# Reading a minibinder interface on an ASCH domain

The surface this binder covers is built largely from loops, with short stretches of strand between them, and it mixes aromatic side chains with charged ones. It belongs to an ASCH domain-containing protein from Bdellovibrionota. Nothing here is measured in a lab: the structures are computed, and each effect is judged from how the modelled interface rates.

Target sequence: MKYNALSIVWPNGSKIASGEKKLEIRSWTPPADFDFKGDLLIVENNNFLRKEGEIDPAGKPVALVKIKNVRPFRADDLLDACWDKWEPGLFAWELTDVRPLKSDKVAVAARKIYELEIDL

Starting binder, 93 residues: NPQQQQVMEDSLEQVEEAMKDPEFKELLEEVEKEMKAGMTTEDLVKKVDKKEVKKMKKLIKKHGAKAVELSLEEAVQYLYRITKAFIEYLKSQ

Modelled complex:
Amino acid sequence: MKYNALSIVWPNGSKIASGEKKLEIRSWTPPADFDFKGDLLIVENNNFLRKEGEIDPAGKPVALVKIKNVRPFRADDLLDACWDKWEPGLFAWELTDVRPLKSDKVAVAARKIYELEIDL
Amino acid sequence: NPQQQQVMEDSLEQVEEAMKDPEFKELLEEVEKEMKAGMTTEDLVKKVDKKEVKKMKKLIKKHGAKAVELSLEEAVQYLYRITKAFIEYLKSQ
């Protein structure tokens, strides 16, 4: 099955899966045509990916979510984002419909929102 | 916190991609001059005209903020963040 996926460095993917982290904070937003009614697969890995085309083959699927809304990051978001210091100029991705995965599968982690074919 | 480090890494990547666009590079250089002159985001909001606002918003959407409509203040806040990353990128050269 094909999923839209987002890689997140450990332990923040696990915090999303547990419900502790309700907001993902990024300096960028999904594309304008992103299907907000669809699922987003959270792939947790251990490496920051910097360059175009860079991948990490050792990702772990940890949750399915939906992006409910994307808005500017606010100072009162710190607890829900699992952040300790607010900074202007960032976006909060509101996550909902969190479905934790107990998968032993390995998945490629890639930059931004990417397509991943996997049987969970 | 790895999330804060992730945002830093993403911002540096955004700068590297934006540097390939001469129009966006020029905008970051202009914002850098204003920041170094002590201009706050509020000060810059009062200074920019409608043509500059349209250009800023077009470039911001091209280079990172595609799914969100930003106020002028939010757009300037975004540019200040990316400009700080631009300054750090230049130091690493």
């Amino acid at each position: 099955m094909k999923y839209n996926a987002l890689s997140i460095v450990w332990p923040n993917g696990s915090k999303i899966a547990s419900g502790e982290k309700k907001l993902e904070i990024r300096s960028w937003t999904p594309p304008a045509d992103f299907d907000f009614k669809g699922d987003l697969l959270i792939v947790e890995n251990n490496n920051f990916l910097r360059k175009e085309g860079e991948i990490d083959p050792a990702g772990k699927p940890v949750a399915l979510v939906k992006i409910k809304n994307v808005r500017p990051f606010r100072a009162d978001d710190l607890l829900d984002a699992c952040w300790d210091k607010w900074e202007p100029g960032l976006f909060a991705w509101e996550l909902t419909d969190v479905r934790p995965l107990k998968s032993d599968k390995v998945a490629v982690a890639a930059r931004k929102i990417y397509e991943l074919e996997i049987d969970l | 916190n790895p999330q804060q480090q992730q945002v830093m890494e993403d911002s540096l990547e955004q700068v590297e991609e934006a540097m390939k666009d001469p129009e966006f590079k020029e905008l970051l250089e202009e914002v850098e001059k204003e920041m170094k002159a002590g201009m706050t985001t509020e000060d810059l909001v009062k200074k920019v005209d409608k043509k500059e606002v349209k250009k800023m918003k077009k470039l911001i959407k091209k280079h990172g903020a595609k799914a969100v409509e930003l106020s002028l203040e939010e757009a300037v806040q975004y540019l200040y963040r990316i400009t700080k990353a631009f300054i750090e990128y230049l130091k690493s050269q």

The binder's helix 1 lies against the target's Phe48, Trp83 and the stretch from Glu24 to Trp28. A binder loop, residues 64 to 70, runs past the target's Thr29 and Phe91, and helix 5 covers the target's Glu87 to Phe91. Each step makes one substitution in the reference, meaning the best design so far, which is initially the starting binder.

## Helix 1 and the loop before helix 5

Step 1. What does P2Q do at the beginning of helix 1?

Prediction: It leaves binding about the same. The binder's Pro2 only grazes the target's Val9 to Asn12 and Phe48, whereas glutamine rests against Phe48. Small contacts come and go elsewhere, apparently with little net effect, and the reference stays.

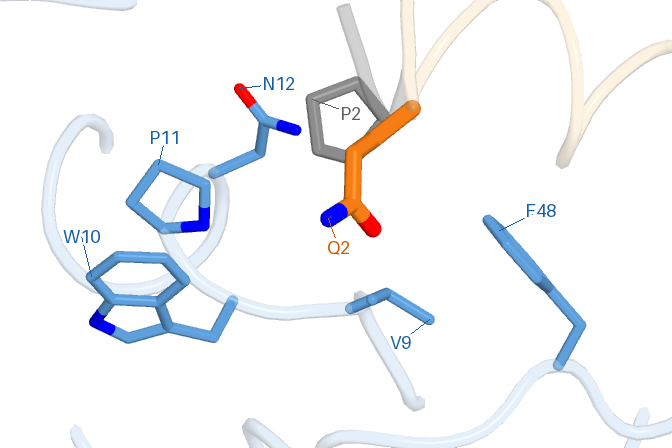
P2Q near the target's Val9 to Asn12 and Phe48, with the old side chain gray, the new one orange and target residues blue. Throughout, dashed lines are the polar contacts of just the one model drawn; a bond that most other predictions lack is treated as absent in the text.

Step 2. How does the charge reversal E17R fare further along helix 1?

Prediction: Binding hardly moves. The binder's Glu17 sits close to the target's negative Glu52, and arginine instead sits close to the positive Lys112. One like-charge pairing replaces another, which may be why nothing is gained. Glu17 remains.

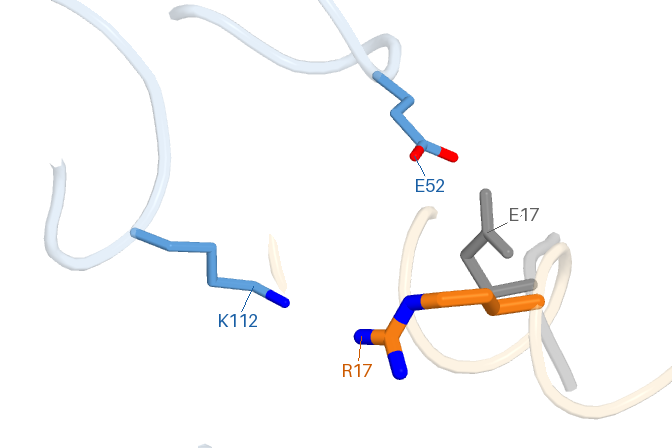
E17R with the target's Glu52 and Lys112.

Step 3. What follows from L70W in the binder's loop?

Prediction: This substitution diminishes binding, so it is dropped. Leucine and tryptophan both lie against the target's Phe91. With tryptophan, however, the binder loses the salt bridge from Asp10 to the target's Arg26 and the backbone hydrogen bond from Ala67 to the target's Thr29. The larger ring may disturb how the rest of the binder seats.

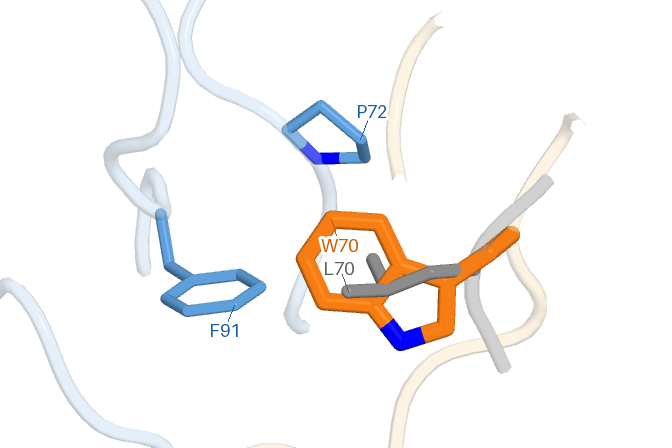
L70W beside the target's Pro72 and Phe91.

Step 4. What is the effect of S11T in helix 1?

Prediction: No real change in binding results. The binder's Ser11 only brushes the target's Ser27, while threonine forms a hydrogen bond with it. Both side chains are small and carry a hydroxyl, so they plausibly fill the same role. The reference keeps serine.

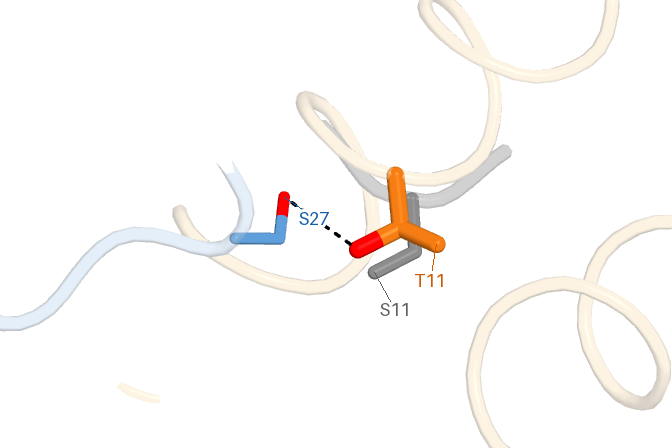
S11T next to the target's Ser27.

## Helix 5 and its lead-in loop

Step 5. How does R81H in helix 5 compare with the reference?

Prediction: It boosts binding and becomes the new reference. The binder's Arg81 lies along the target's Glu87, Gly89 and Leu90, with a salt bridge to Glu87 and a hydrogen bond to the backbone of Pro88. Histidine keeps only the packing on Gly89 and Leu90. The contacts alone do not explain the gain, though a long, charged side chain may be awkward to fit against this target loop.

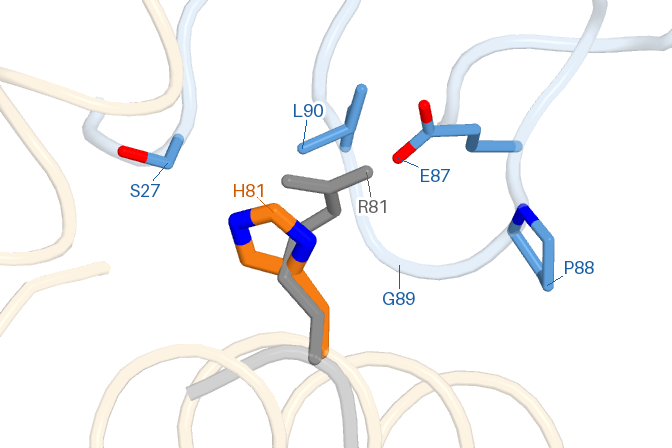
R81H with the target's Ser27 and Glu87 to Leu90.

Step 6. With His81 in place, what does A67E do in the loop?

Prediction: Binding stays roughly level, and alanine is retained. The binder's Ala67 makes a backbone hydrogen bond to the target's Thr29 and touches Pro30. Glutamate gives up both and leans on the target's Ala32, in what seems an even exchange.

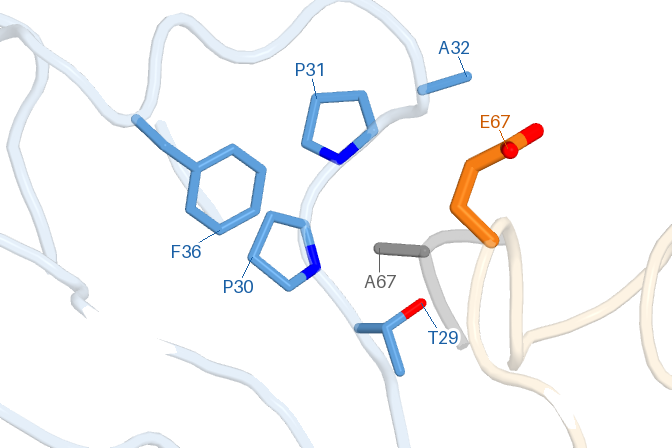
A67E near the target's Thr29 to Ala32 and Phe36.

## Along helix 1

Step 7. What happens when E13Q removes a negative charge?

Prediction: The effect on binding is negligible. The binder's Glu13 packs against the target's Arg111 and forms a salt bridge with it, but also sits near the like-charged Glu52. Glutamine keeps the packing and sheds both the attraction and the repulsion, while the binder's Glu17 picks up a salt bridge to the target's Lys112. These changes may cancel. The reference is unchanged.

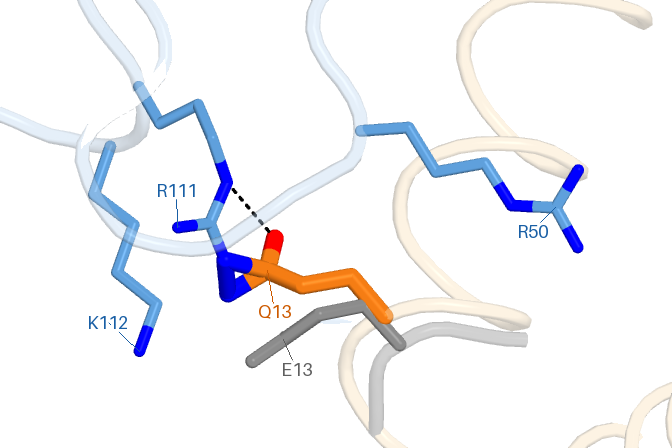
E13Q with the target's Arg50, Arg111 and Lys112.

Step 8. How does P2Q fare in the reference that carries His81?

Prediction: Once more, binding is about the same. This time the binder's Pro2 rests on the target's Phe48, and glutamine only skims it and Val9 to Asn12. Since the contact favors a different residue than in step 1, it probably matters little. Proline stays.

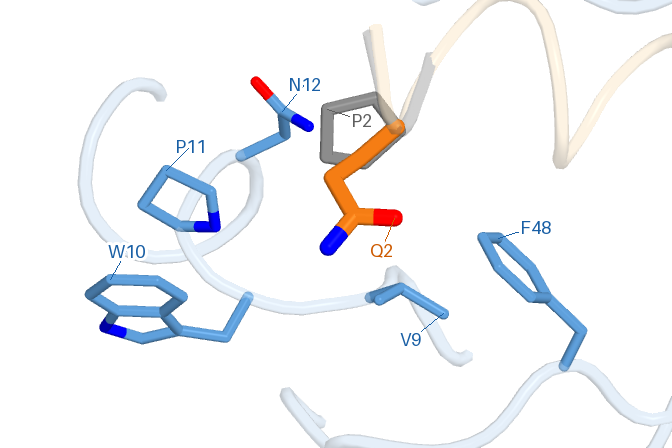
P2Q beside the target's Val9 to Asn12 and Phe48.

Step 9. What does S11Y do to the design?

Prediction: It diminishes binding greatly and is discarded. In this reference, the binder's Ser11 hydrogen bonds to the target's Ser27. Tyrosine reaches instead to the target's Leu90 and bonds to the backbone of Pro88. Although some contacts appear elsewhere, the binder's Asp10 loses its salt bridge to Arg26 and its hydrogen bond to Trp28, and Gln3 stops packing on the target's Trp83. The site seems to have room for serine or threonine, but not for a large ring.

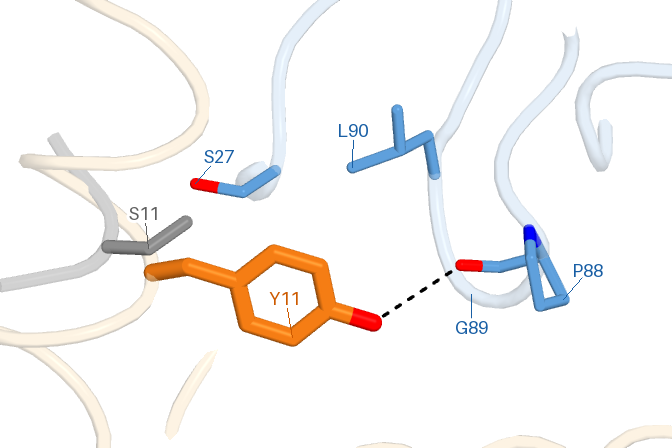
S11Y with the target's Ser27 and Pro88 to Leu90.

Step 10. What comes of D10W, one position earlier?

Prediction: Binding is sharply diminished, so Asp10 stays. This binder aspartate forms a salt bridge with the target's Arg26, and both hydrogen bonds to and packs against Trp28. Tryptophan merely lies on Arg26, and the binder's Gln14 also loses its packing on the target's Ser27. A compact carboxylate suits a spot offering a positive charge and a hydrogen bond donor, and a bulky ring evidently cannot replace it.

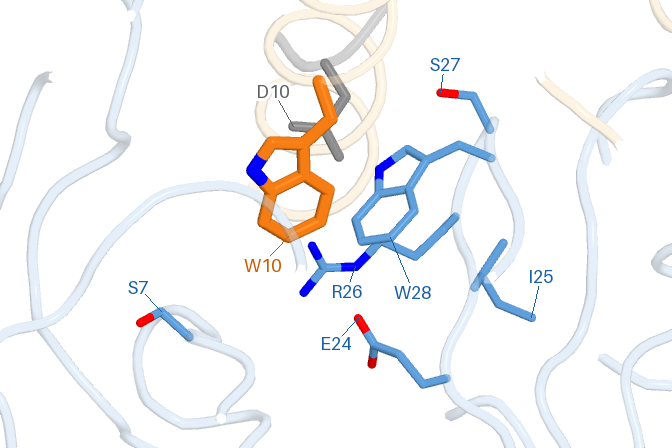
D10W among the target's Ser7 and Glu24 to Trp28.

## Where helices 5 and 1 meet the target

Step 11. What results when H81G removes a side chain from helix 5?

Prediction: Binding is essentially unchanged, and histidine is kept. The binder's His81 rests on the target's Gly89 and Leu90, whereas glycine only just reaches Pro88. The binder also shifts position: its Gln3 loses contacts with the target's Lys21 and Trp83, while its Gln6 gains one with Arg50. The shift clouds the comparison, but step 5 may owe more to removing arginine than to adding histidine.

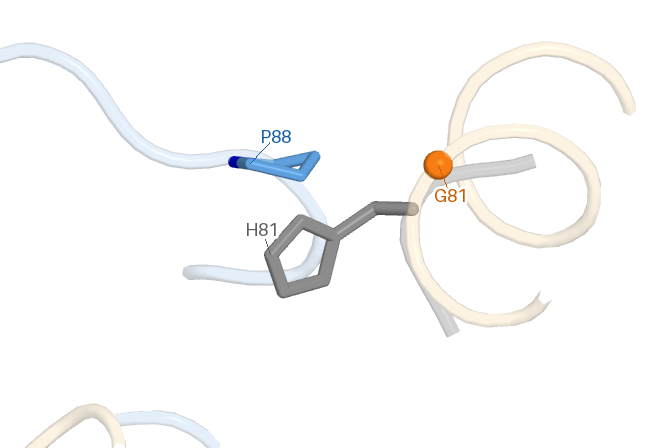
H81G near the target's Pro88, with the old binder laid onto the new pose.

Step 12. How does Q6M in helix 1 turn out?

Prediction: Methionine diminishes binding and is not adopted. The binder's Gln6 lies against the target's Arg26 and Phe48. Methionine keeps both contacts and adds the target's Ile8 and Val9, so lost packing cannot explain the result. A polar amide may be a better neighbor for the charged Arg26 than a nonpolar side chain is.

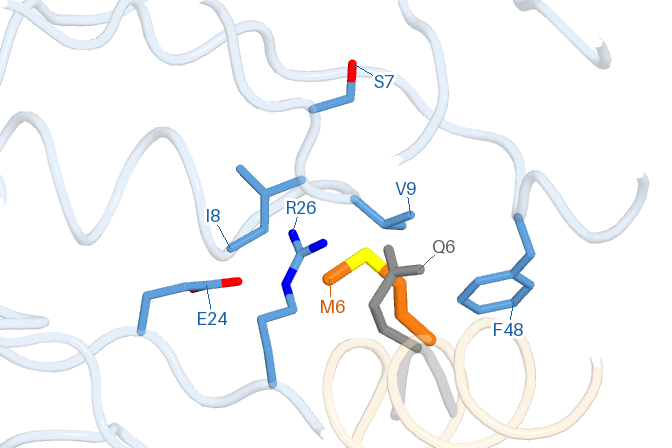
Q6M with the target's Ser7 to Val9, Glu24, Arg26 and Phe48.

Step 13. What does L12F do in the same helix?

Prediction: Binding is diminished, and leucine remains. The binder's Leu12 rests against the target's Arg50, but phenylalanine finds no lasting contact with the target. The binder's Gln3 and Gln6 gain hydrogen bonds, while its Asp10 loses packing on the target's Trp28. The rigid ring may fit poorly here and nudge the helix.

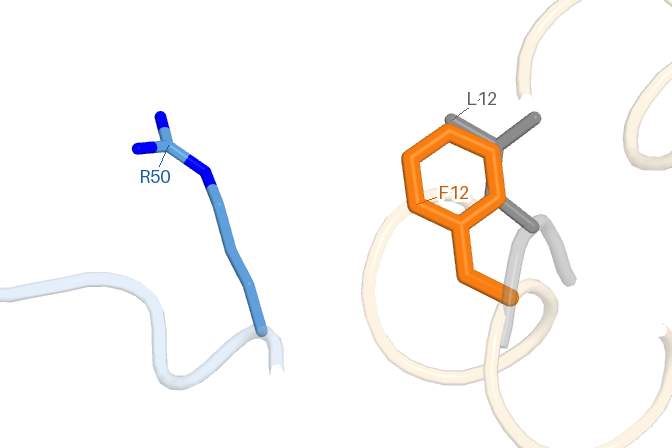
L12F near the target's Arg50.

Step 14. What is the outcome of Q14Y?

Prediction: It diminishes binding by a wide margin and is set aside. The binder's Gln14 packs against the target's Ser27 and hydrogen bonds to both its side chain and its backbone. Tyrosine holds no stable contact, and the backbone hydrogen bond between the binder's Gly64 and the target's Thr29 disappears too. Glutamine's amide can both donate and accept hydrogen bonds, and tyrosine probably cannot place its hydroxyl to do the same job.

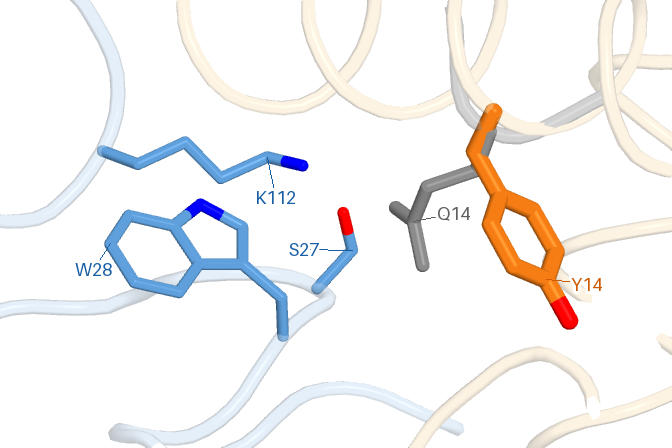
Q14Y with the target's Ser27, Trp28 and Lys112.

Step 15. How does Q6I compare with the reference?

Prediction: Isoleucine strongly diminishes binding, so Gln6 stays. Where glutamine touches the target's Arg26 and Phe48, isoleucine touches Val9 and Phe48. Like methionine, it removes the amide, and it also gives up Arg26. That further loss, along with its branched shape, may account for the larger penalty.

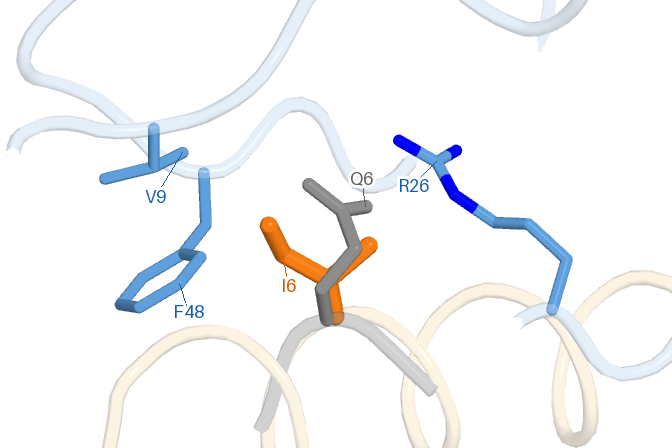
Q6I beside the target's Val9, Arg26 and Phe48.

## The loop beside the target's Thr29

Step 16. What does the charge reversal K66E do in the binder's loop?

Prediction: It boosts binding and is carried forward. In the reference, the binder's Lys66 offers only a backbone hydrogen bond to the target's Thr29. Glutamate preserves that bond, packs against the target's Pro31 and Ala32, and hydrogen bonds to the backbone of Ala32. The binder's Gln14 also gains contact with the target's Trp28. A carboxylate can accept a hydrogen bond from a backbone NH, which lysine's amino group cannot, and this may help secure the loop.

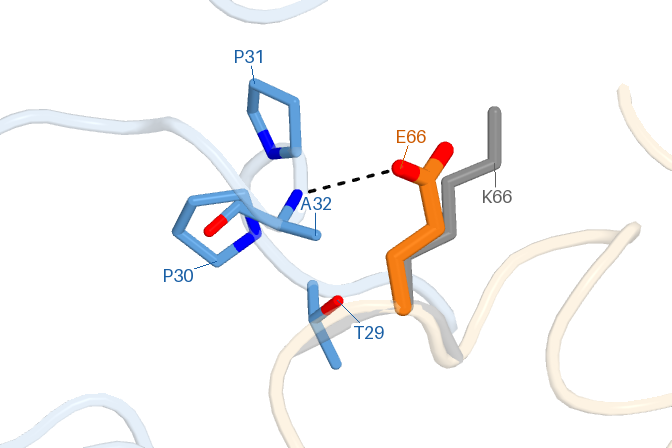
K66E with the target's Thr29 to Ala32.

## The overall best design

The best design combines R81H and K66E. Together they are predicted to boost binding greatly over the starting binder, and the interface is modelled with confidence.

Final sequence: NPQQQQVMEDSLEQVEEAMKDPEFKELLEEVEKEMKAGMTTEDLVKKVDKKEVKKMKKLIKKHGAEAVELSLEEAVQYLYHITKAFIEYLKSQ

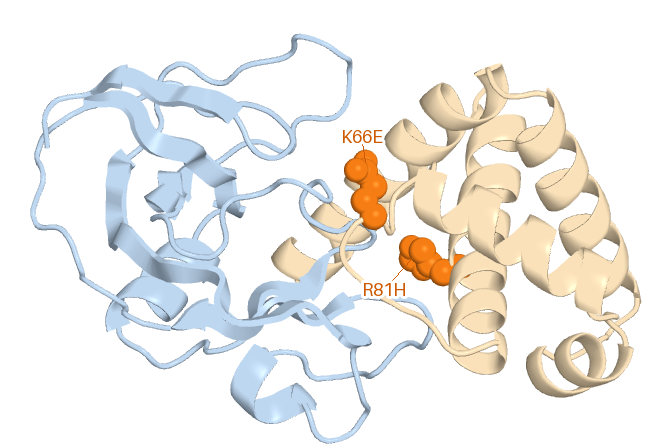
The whole final complex, with the target pale blue, the binder pale orange and the side chains of His81 and Glu66 as orange spheres.

## What this target wants

The predictions favor polar side chains on helix 1 facing the target's Arg26 to Trp28: aspartate at binder position 10, glutamine at 6 and 14, and a small hydroxyl-bearing residue at 11. They also favor leucine over phenylalanine at 12, against the target's Arg50. The binder's Gln3 bonds to the target's Lys21, Glu24 and Ile25, but its importance is untested.

In the binder's loop, the models favor glutamate at 66, reaching the target's Ala32 backbone, and leucine over tryptophan at 70, against the target's Phe91. At 81 in helix 5, they favor a side chain shorter than arginine. Positions 2, 13, 17 and 67 tolerate the substitutions tried.

The predictions argue against large aromatic residues at 10, 11, 12, 14 and 70, and against methionine or isoleucine at 6. On this surface, well-placed polar groups appear to count for more than added bulk.